# Fitting a minibinder to 8-oxo-dGTP diphosphatase

A tyrosine on a helix is the landmark of this site on 8-oxo-dGTP diphosphatase from Candidatus Terrybacteria. Near it lie exposed backbone groups, a hydrophobic patch and several charged side chains, all facing an 87-residue helical minibinder. Every structure and outcome here comes from computation, and no affinity has been measured.

Target sequence: MLEIVPVIVAAIENREGKLLLMKRAPHKKWAPNVWNIVSGHIEENEEPHTAALREIEEETGLDVTLTQEYPIYDVDYEGKTWRTWAYRFQTAQDAPRLNDEHVAYQWVYADEIYSYEILPIVFEDLKQMGYIS

Starting binder: GDEELARAIEERIEELERLYREAVAEAGLSPEEARQAMAEFRAGAERLRRAIREHGAGSKVSRSNLSHLEFTLSLMRSKARKYREAQ

Modelled complex:
């Protein structure tokens, strides 16, 4: 039985329906220089939706409105079971304020994600949220 | 060169499809679920083939699409293993 790691993922859409992708900084120990969506660990005694809002603020500084929650799912990846709470949000803002964990961002339509070097687990997250098949 | 790499990746795609079909058959899926899984895998394979044609076999886009197919197989094998263990 693999270690279970509770995490959130947050798909943020702009008003055009484009999804926020962010490129991980080269100094990141895990998976540098690849594109992902907002994600992070749920802290001890932290509610999942609170963790999602905290990570959005920390990584993007965007003001967001929750638009959808998804059933919890597990993904086995790199020797762990990632127990995932997934959320969809919308923002009226045009640009995030990235912290030092990311070096670039792009707003993309879901069918454009295959043109990016994406962290592989993110494809499963987007499938679970109905962005891709 | 790029032609050799493209040929190697095409051979890999064909191997991945065989392995995926085996995993799907072992994962306890309904016939409809199995058909959908295979259709989705084949669509991903076509996206990789297109990436190779448009960007070259060694491109970042091609590598990412190949990694996606590899990961897709890994997830179905995990599902098949869990199904077997539950029997």
């Amino acid at each position: 039985m693999l270690e279970i790691v509770p995490v959130i993922v947050a798909a943020i859409e702009n008003r055009e329906g484009k999804l926020l992708l962010m490129k991980r900084a080269p100094h990141k120990k895990w998976a540098p220089n690849v594109w992902n969506i907002v994600s992070g660990h749920i802290e001890e005694n932290e509610e999942p939706h609170t963790a999602a809002l905290r990570e959005i603020e920390e990584e993007t500084g965007l003001d967001v409105t929750l638009t959808q929650e998804y059933p919890i799912y597990d993904v086995d990846y790199e020797g762990k079971t990632w127990r995932t709470w997934a959320y969809r949000f919308q923002t009226a803002q045009d640009a995030p304020r990235l912290n030092d964990e990311h070096v670039a961002y792009q707003w993309v339509y879901a069918d454009e994600i295959y043109s990016y070097e994406i962290l592989p687990i993110v494809f499963e997250d987007l499938k679970q949220m109905g962005y891709i098949s | 060169g790029d032609e050799e790499l493209a040929r190697a990746i095409e051979e890999r795609i064909e191997e991945l499809e065989r392995l995926y079909r085996e995993a799907v058959a072992e994962a306890g899926l309904s016939p409809e679920e199995a058909r959908q899984a295979m259709a989705e895998f084949r669509a991903g394979a076509e996206r990789l083939r297109r990436a190779i044609r448009e960007h070259g076999a060694g491109s970042k886009v091609s590598r990412s699409n190949l990694s996606h197919l590899e990961f897709t197989l890994s997830l179905m094998r995990s599902k098949a293993r869990k199904y077997r263990e539950a029997q």

That tyrosine, the target's Tyr114, meets Arg47 from the binder's second helix and Asn65 and His68 from its third. Farther along the third helix, Phe71 rests on the target's Tyr77, Pro120 and Ile121, while binder residues Ser78, Arg81 and Lys82 gather around target Asp76. On the second helix, Glu40 pairs with target Lys127.

## Round 1: S64G and R77Q

With S64G and R77Q, predicted affinity increases greatly. On the third helix, Ser64 hydrogen-bonds to the backbone of target Tyr116 and Ile118, whereas glycine only grazes the target's Glu117 and Phe123. Binder Arg63 now leans on Glu117, so removing the side chain may let the helix settle differently. Position 77 makes no lasting contact in either form, but neither substitution can be credited alone. Both are carried forward.

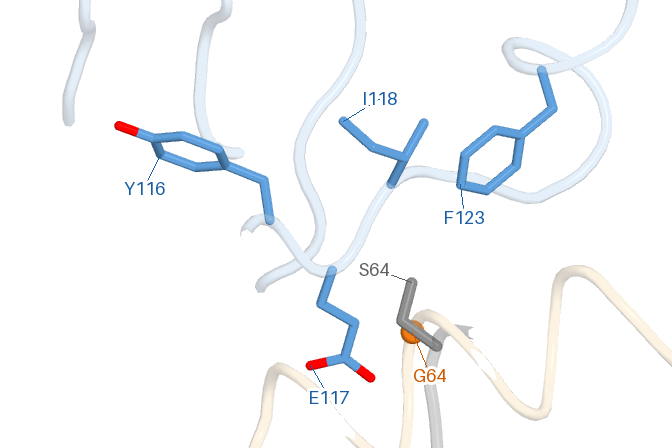
S64G beside target Tyr116, Glu117, Ile118 and Phe123, with the old side chain gray, the new residue orange and the target's residues blue. Throughout, dashed lines are the polar contacts of just the one model drawn; the text follows the consensus of the predictions, so the two can differ.

## Round 2: G64F

G64F is predicted to be very harmful. Glycine's light touch on target Glu117 and Phe123 gives way to a complex that cannot be modelled reliably. A rigid ring may be too bulky here, and Gly64 stays.

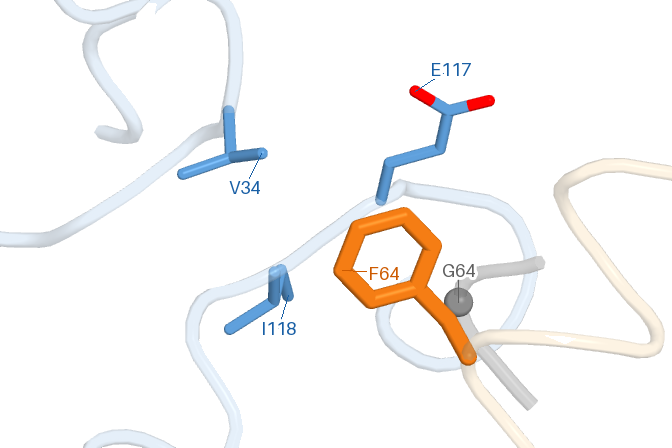
G64F with target Val34, Glu117 and Ile118.

## Round 3: E40Q and S78N

Together, E40Q and S78N are expected to reduce affinity. Binder position 40, now only brushing target Lys127, loses its complementary charge. Asn78 hydrogen-bonds to the backbone of target Asp76 in place of serine's bond to that residue, and binder Phe71 loses touch with target Val75. Either substitution could be responsible, and both are dropped.

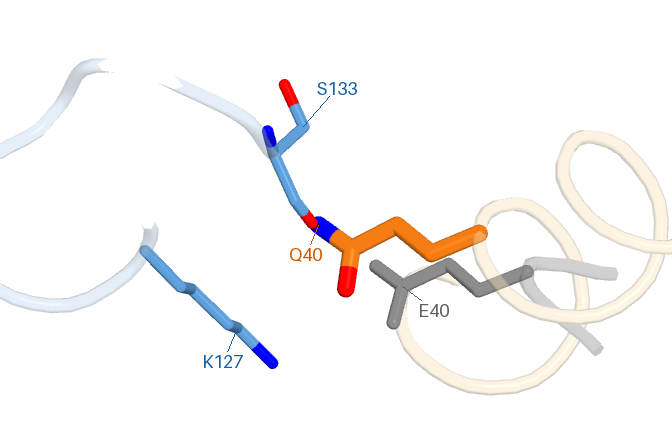
E40Q with target Lys127 and Ser133.

## Round 4: K60L

The K60L variant is predicted to bind far worse than the best design so far. Lys60, on the third helix, sits near the target's like-charged Lys23. Leucine removes that repulsion, yet the binder has no dependable placement, so contacts cannot explain the loss.

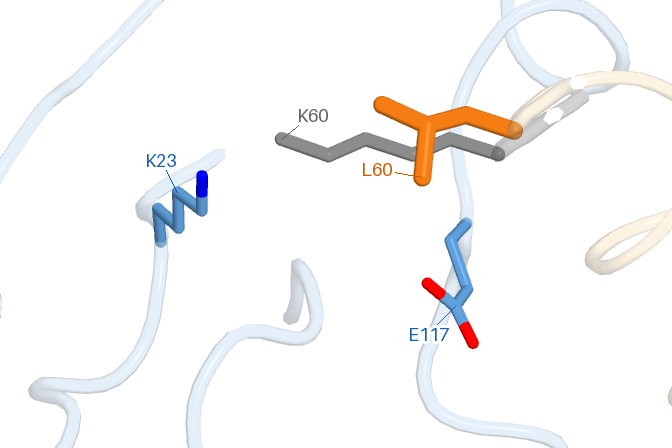
K60L with target Lys23 and Glu117.

## Round 5: F71Y

Predicted affinity decreases sharply with F71Y. The binder's Phe71 lies against target Val75, Tyr77, Pro120, Ile121 and Glu124, while the tyrosine variant yields no trustworthy arrangement. Burying a hydroxyl on this largely nonpolar surface is probably costly, and phenylalanine is retained.

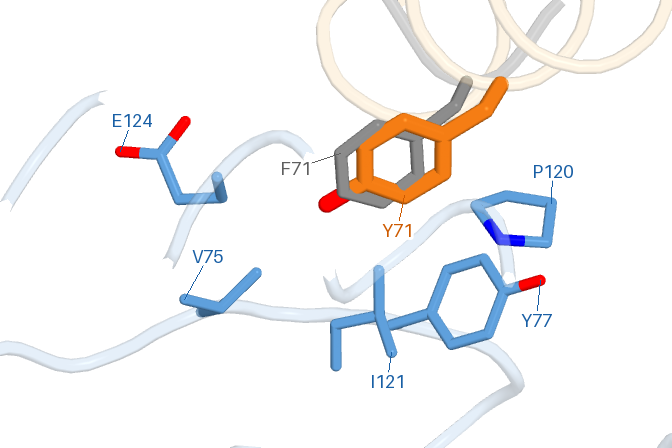
F71Y with target Val75, Tyr77, Pro120, Ile121 and Glu124.

## Round 6: A25R and G64S

A design carrying A25R and G64S is predicted to bind worse. Position 25, on the binder's first helix, has no stable contact before or after. Ser64 regains a hydrogen bond to the backbone of target Ile118, but binder Arg63 loses its salt bridge and packing with target Glu117. That may be a poor trade, although the substitutions' effects cannot be separated. Neither is kept.

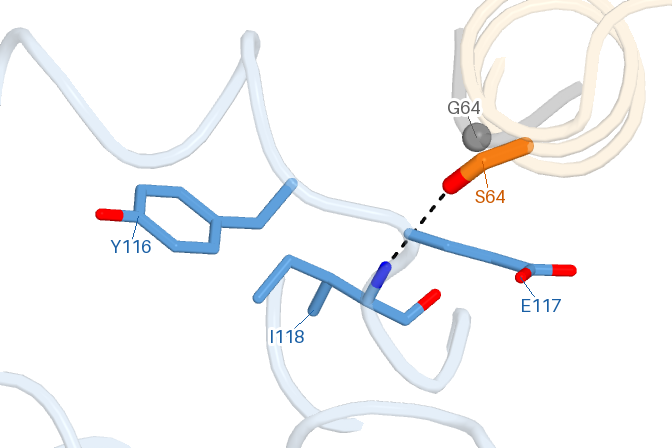
G64S with target Tyr116, Glu117 and Ile118.

## Round 7: K60V

K60V is expected to enhance affinity. The positive charge near target Lys23 disappears, valine rests against target Glu117, and binder Leu75 regains contact with target Glu124. Since leucine also removes the charge and fares badly, valine's short, branched shape probably matters. Val60 joins the best design so far.

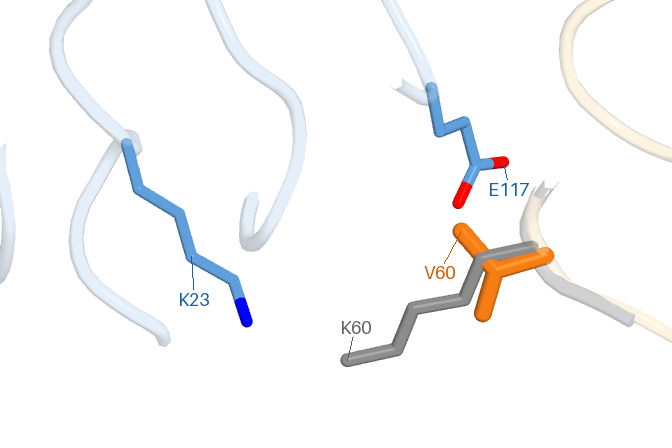
K60V with target Lys23 and Glu117.

## Round 8: H68M and K82N

Combining H68M and K82N is predicted to be very harmful. The binder gives up a ring lying against target Tyr114 and Phe123 as well as a salt bridge to target Asp76, and its position becomes uncertain. Either loss could account for this, so both original residues stay.

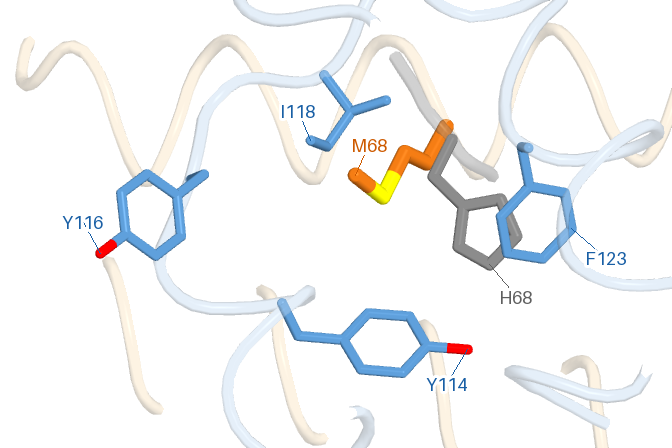
H68M with target Tyr114, Tyr116, Ile118 and Phe123.

## Round 9: E11A

E11A is predicted to be harmless, with no clear gain. Neither glutamate nor alanine at this position on the binder's first helix holds a contact with the target, which fits the neutral result. The substitution is not adopted.

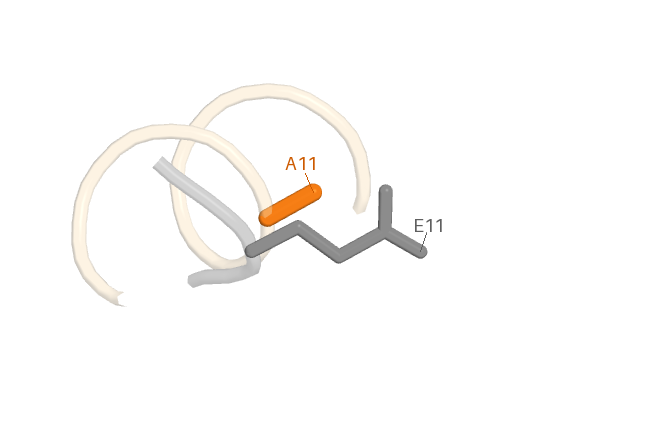
E11A, with no target residue near enough to draw.

## Round 10: V61I and N65M

With V61I and N65M, predicted affinity is essentially unchanged. On the third helix, position 61 shifts from target Ser115 to Tyr114, and Met65 lies against that tyrosine in place of asparagine's hydrogen bond to its backbone. Binder His68 gains contacts with target Tyr114 and Ile132, while binder Arg47 and Arg63 lose theirs with Tyr114 and Glu117, respectively. Gains and losses appear to cancel, and the pair is set aside.

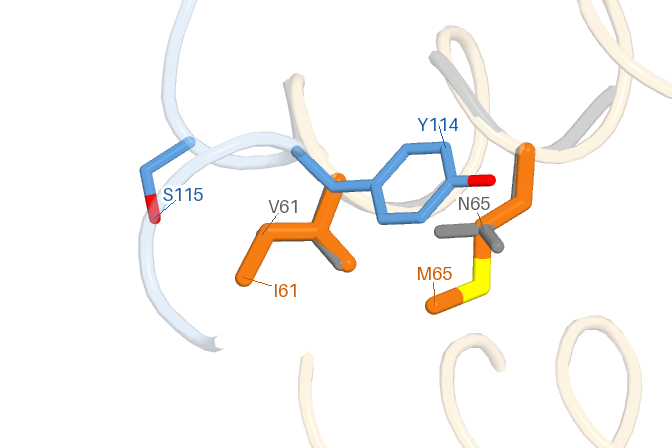
V61I and N65M with target Tyr114 and Ser115, the old binder laid onto the new pose.

## Round 11: V61I

On its own, V61I is expected to reduce affinity greatly. Val61 sits against target Ser115, but the larger isoleucine only skims Ser115 and Tyr114, and binder Arg63 stops packing against target Glu117. Comparison with round 10 suggests that Met65 compensates for isoleucine there. Val61 remains.

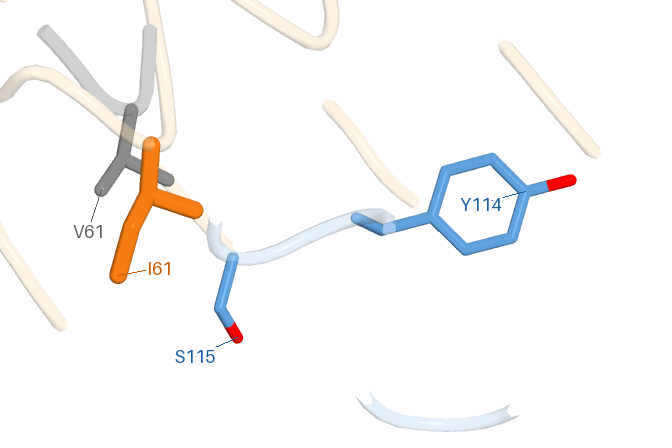
V61I with target Tyr114 and Ser115.

## Round 12: F71Y

F71Y, now alongside binder Val60, again gives a design predicted to bind far worse. Phenylalanine's seat on target Tyr77, Pro120, Ile121 and Glu124 has no reliably modelled counterpart with tyrosine. The repeat strengthens the inference that this patch disfavors the hydroxyl.

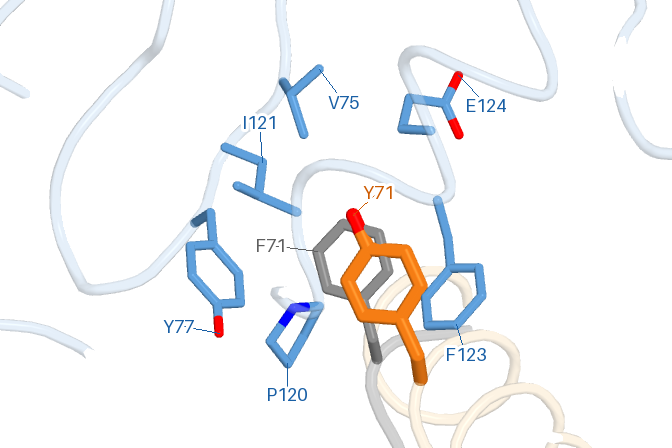
F71Y with target Val75, Tyr77, Pro120, Ile121, Phe123 and Glu124.

## Round 13: S78R

Predicted affinity decreases steeply with S78R. Arginine replaces serine's hydrogen bond to target Asp76 with a salt bridge and also reaches target Leu2. Elsewhere, binder Asn65 loses its bond to the backbone of target Tyr114, and binder Arg63 its packing against target Glu117. The long side chain may shift the helix, offsetting an attractive local charge pair. Ser78 is kept.

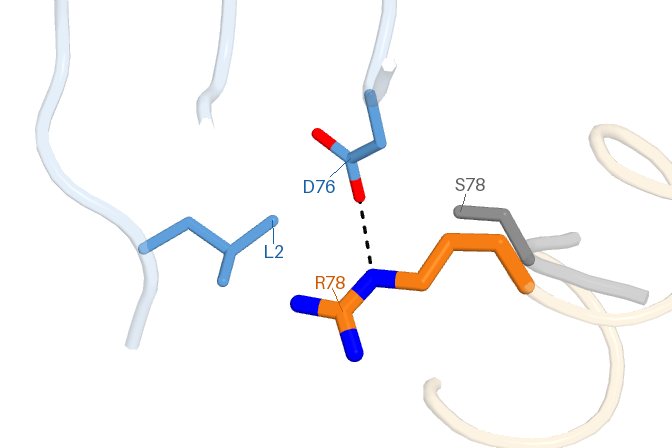
S78R with target Leu2 and Asp76.

## Round 14: R47Q

R47Q is predicted to be strongly harmful. The binder's Arg47 lies against target Tyr114, which the shorter glutamine scarcely reaches, and binder Phe71 also loses contact with target Glu124. Arginine's length and flat, cationic tip plausibly suit the aromatic ring, and it stays.

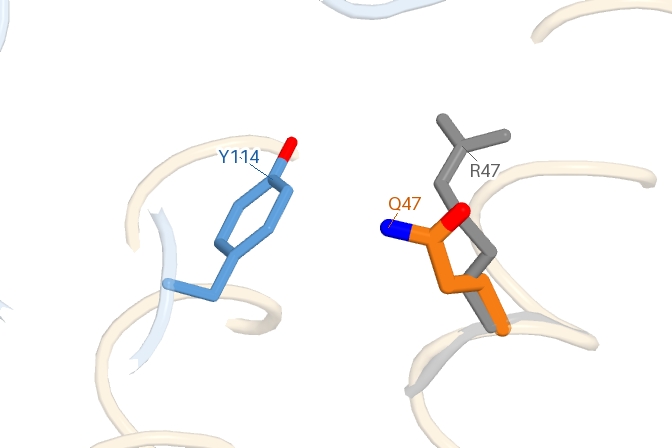
R47Q with target Tyr114, the old binder laid onto the new pose.

## Round 15: E40Q

E40Q alone is expected to reduce affinity. In the best design so far, Glu40 forms a salt bridge with target Lys127, whereas glutamine hydrogen-bonds to the backbone of target Ser133. The side chains are similar in size, which points to the lost charge as the cause. Glutamate is retained.

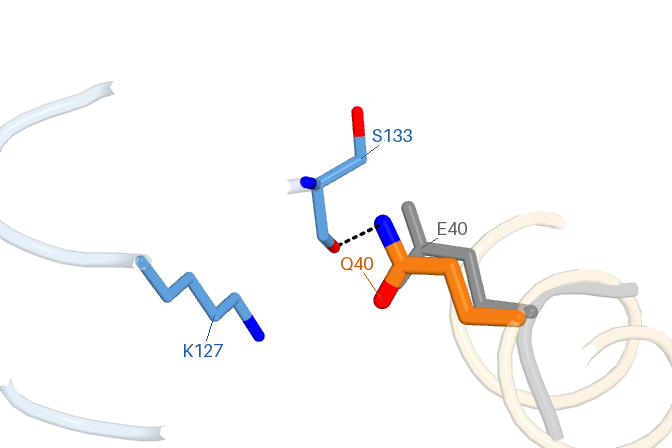
E40Q with target Lys127 and Ser133.

## Round 16: E40Y

The E40Y variant is predicted to bind much worse. Tyrosine lies against target Ser133 but forfeits the salt bridge to target Lys127. As with glutamine, a neutral contact seems a poor substitute for the charge pair, and the extra bulk may add to the cost.

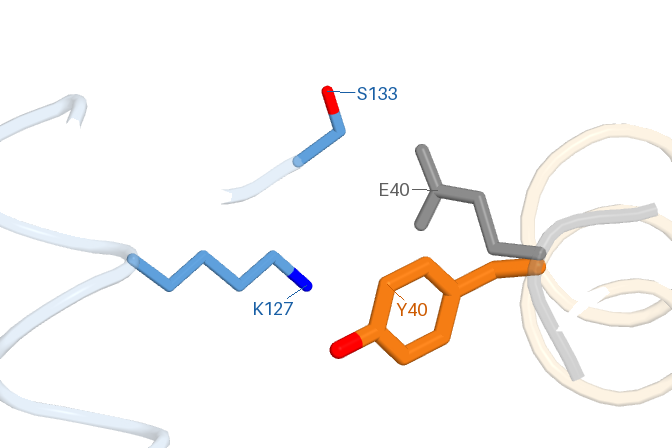
E40Y with target Lys127 and Ser133.

## Round 17: F71L

With F71L, predicted affinity decreases greatly. Without the ring that covers target Tyr77, Pro120 and Ile121, the binder cannot be placed with confidence. Leucine is also hydrophobic, so the patch appears to need phenylalanine's size and flat shape as well.

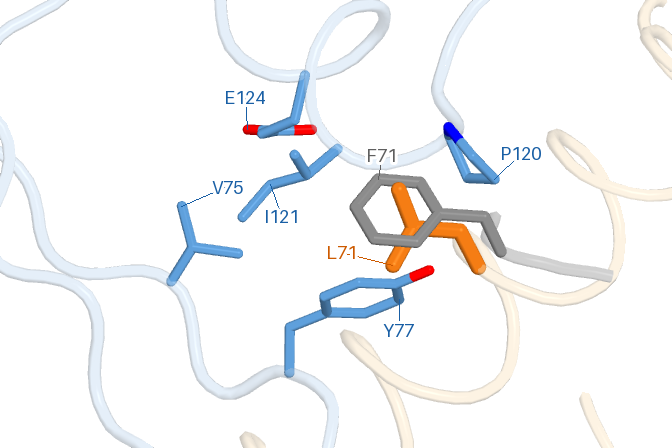
F71L with target Val75, Tyr77, Pro120, Ile121 and Glu124.

## Round 18: G64S

G64S by itself is predicted to be very helpful. Where glycine hardly meets the target, serine nestles against target Tyr114 and hydrogen-bonds to the backbone of Tyr116. Binder Arg47 gains a hydrogen bond to Tyr114, and binder Val60 and Val61 settle onto Tyr116 and Tyr114, although Asn65 loses its backbone bond.

Round 6 introduces the same serine with the opposite outcome, but that binder has Lys60 and Arg25. Val60 may allow a fit that rewards serine, though an effect of A25R cannot be excluded. Ser64 is carried forward.

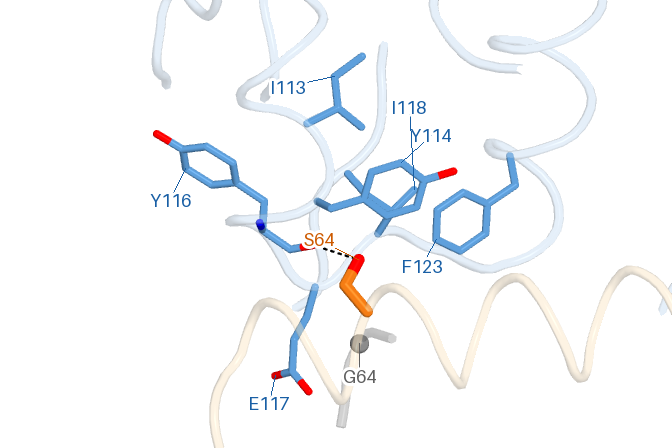
G64S with target Ile113, Tyr114, Tyr116, Glu117, Ile118 and Phe123.

## Round 19: S64M

S64M is expected to reduce affinity. Methionine spreads across target Tyr114, Tyr116, Glu117 and Phe123 but cannot supply serine's hydrogen bond to the backbone. Broader packing apparently does not repay that loss in a spot suited to small residues, and serine stays.

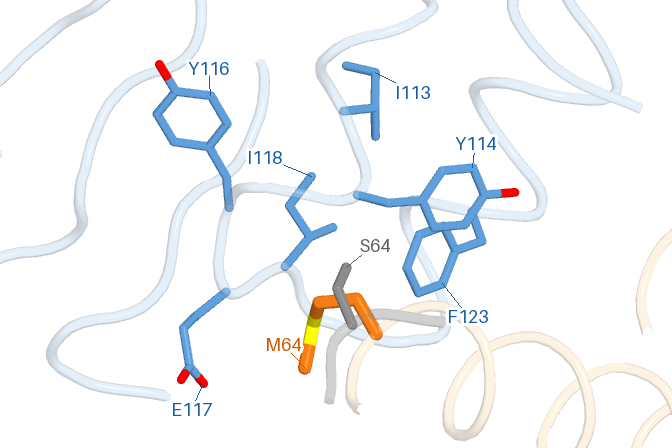
S64M with target Ile113, Tyr114, Tyr116, Glu117, Ile118 and Phe123.

## The resulting design

The best design overall comes from round 18 and is predicted to bind far better than the starting binder. Because position 64 returns to serine, the two differ only by K60V and R77Q.

Final binder: GDEELARAIEERIEELERLYREAVAEAGLSPEEARQAMAEFRAGAERLRRAIREHGAGSVVSRSNLSHLEFTLSLMQSKARKYREAQ

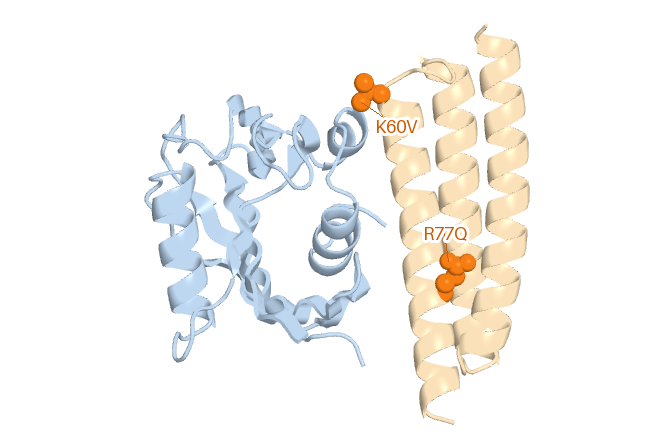
The whole final complex, with the target pale blue, the binder pale orange and the side chains that differ from the start as orange spheres.

## What this target wants from a binder

The predictions favor a binder that surrounds target Tyr114, here with Arg47, Val61, Ser64, Asn65 and His68, and sets a phenylalanine at position 71 against the target's Tyr77, Pro120 and Ile121. Complementary charges complete the modelled interface: binder Glu40 with target Lys127, binder Arg63 with target Glu117, and binder Lys82, beside a small polar Ser78, with target Asp76. Of these charge pairs, only the first is tested in isolation.

They also favor compact side chains at binder positions 60, 61 and 64, namely valine at the first two and, in that setting, serine at the third. They disfavor leucine at 60, isoleucine at 61 without Met65, bulky residues at 64, arginine at 78, glutamine at 47 and neutral replacements for Glu40. At position 71, even tyrosine and leucine are predicted to be poor substitutes for phenylalanine's plain aromatic ring.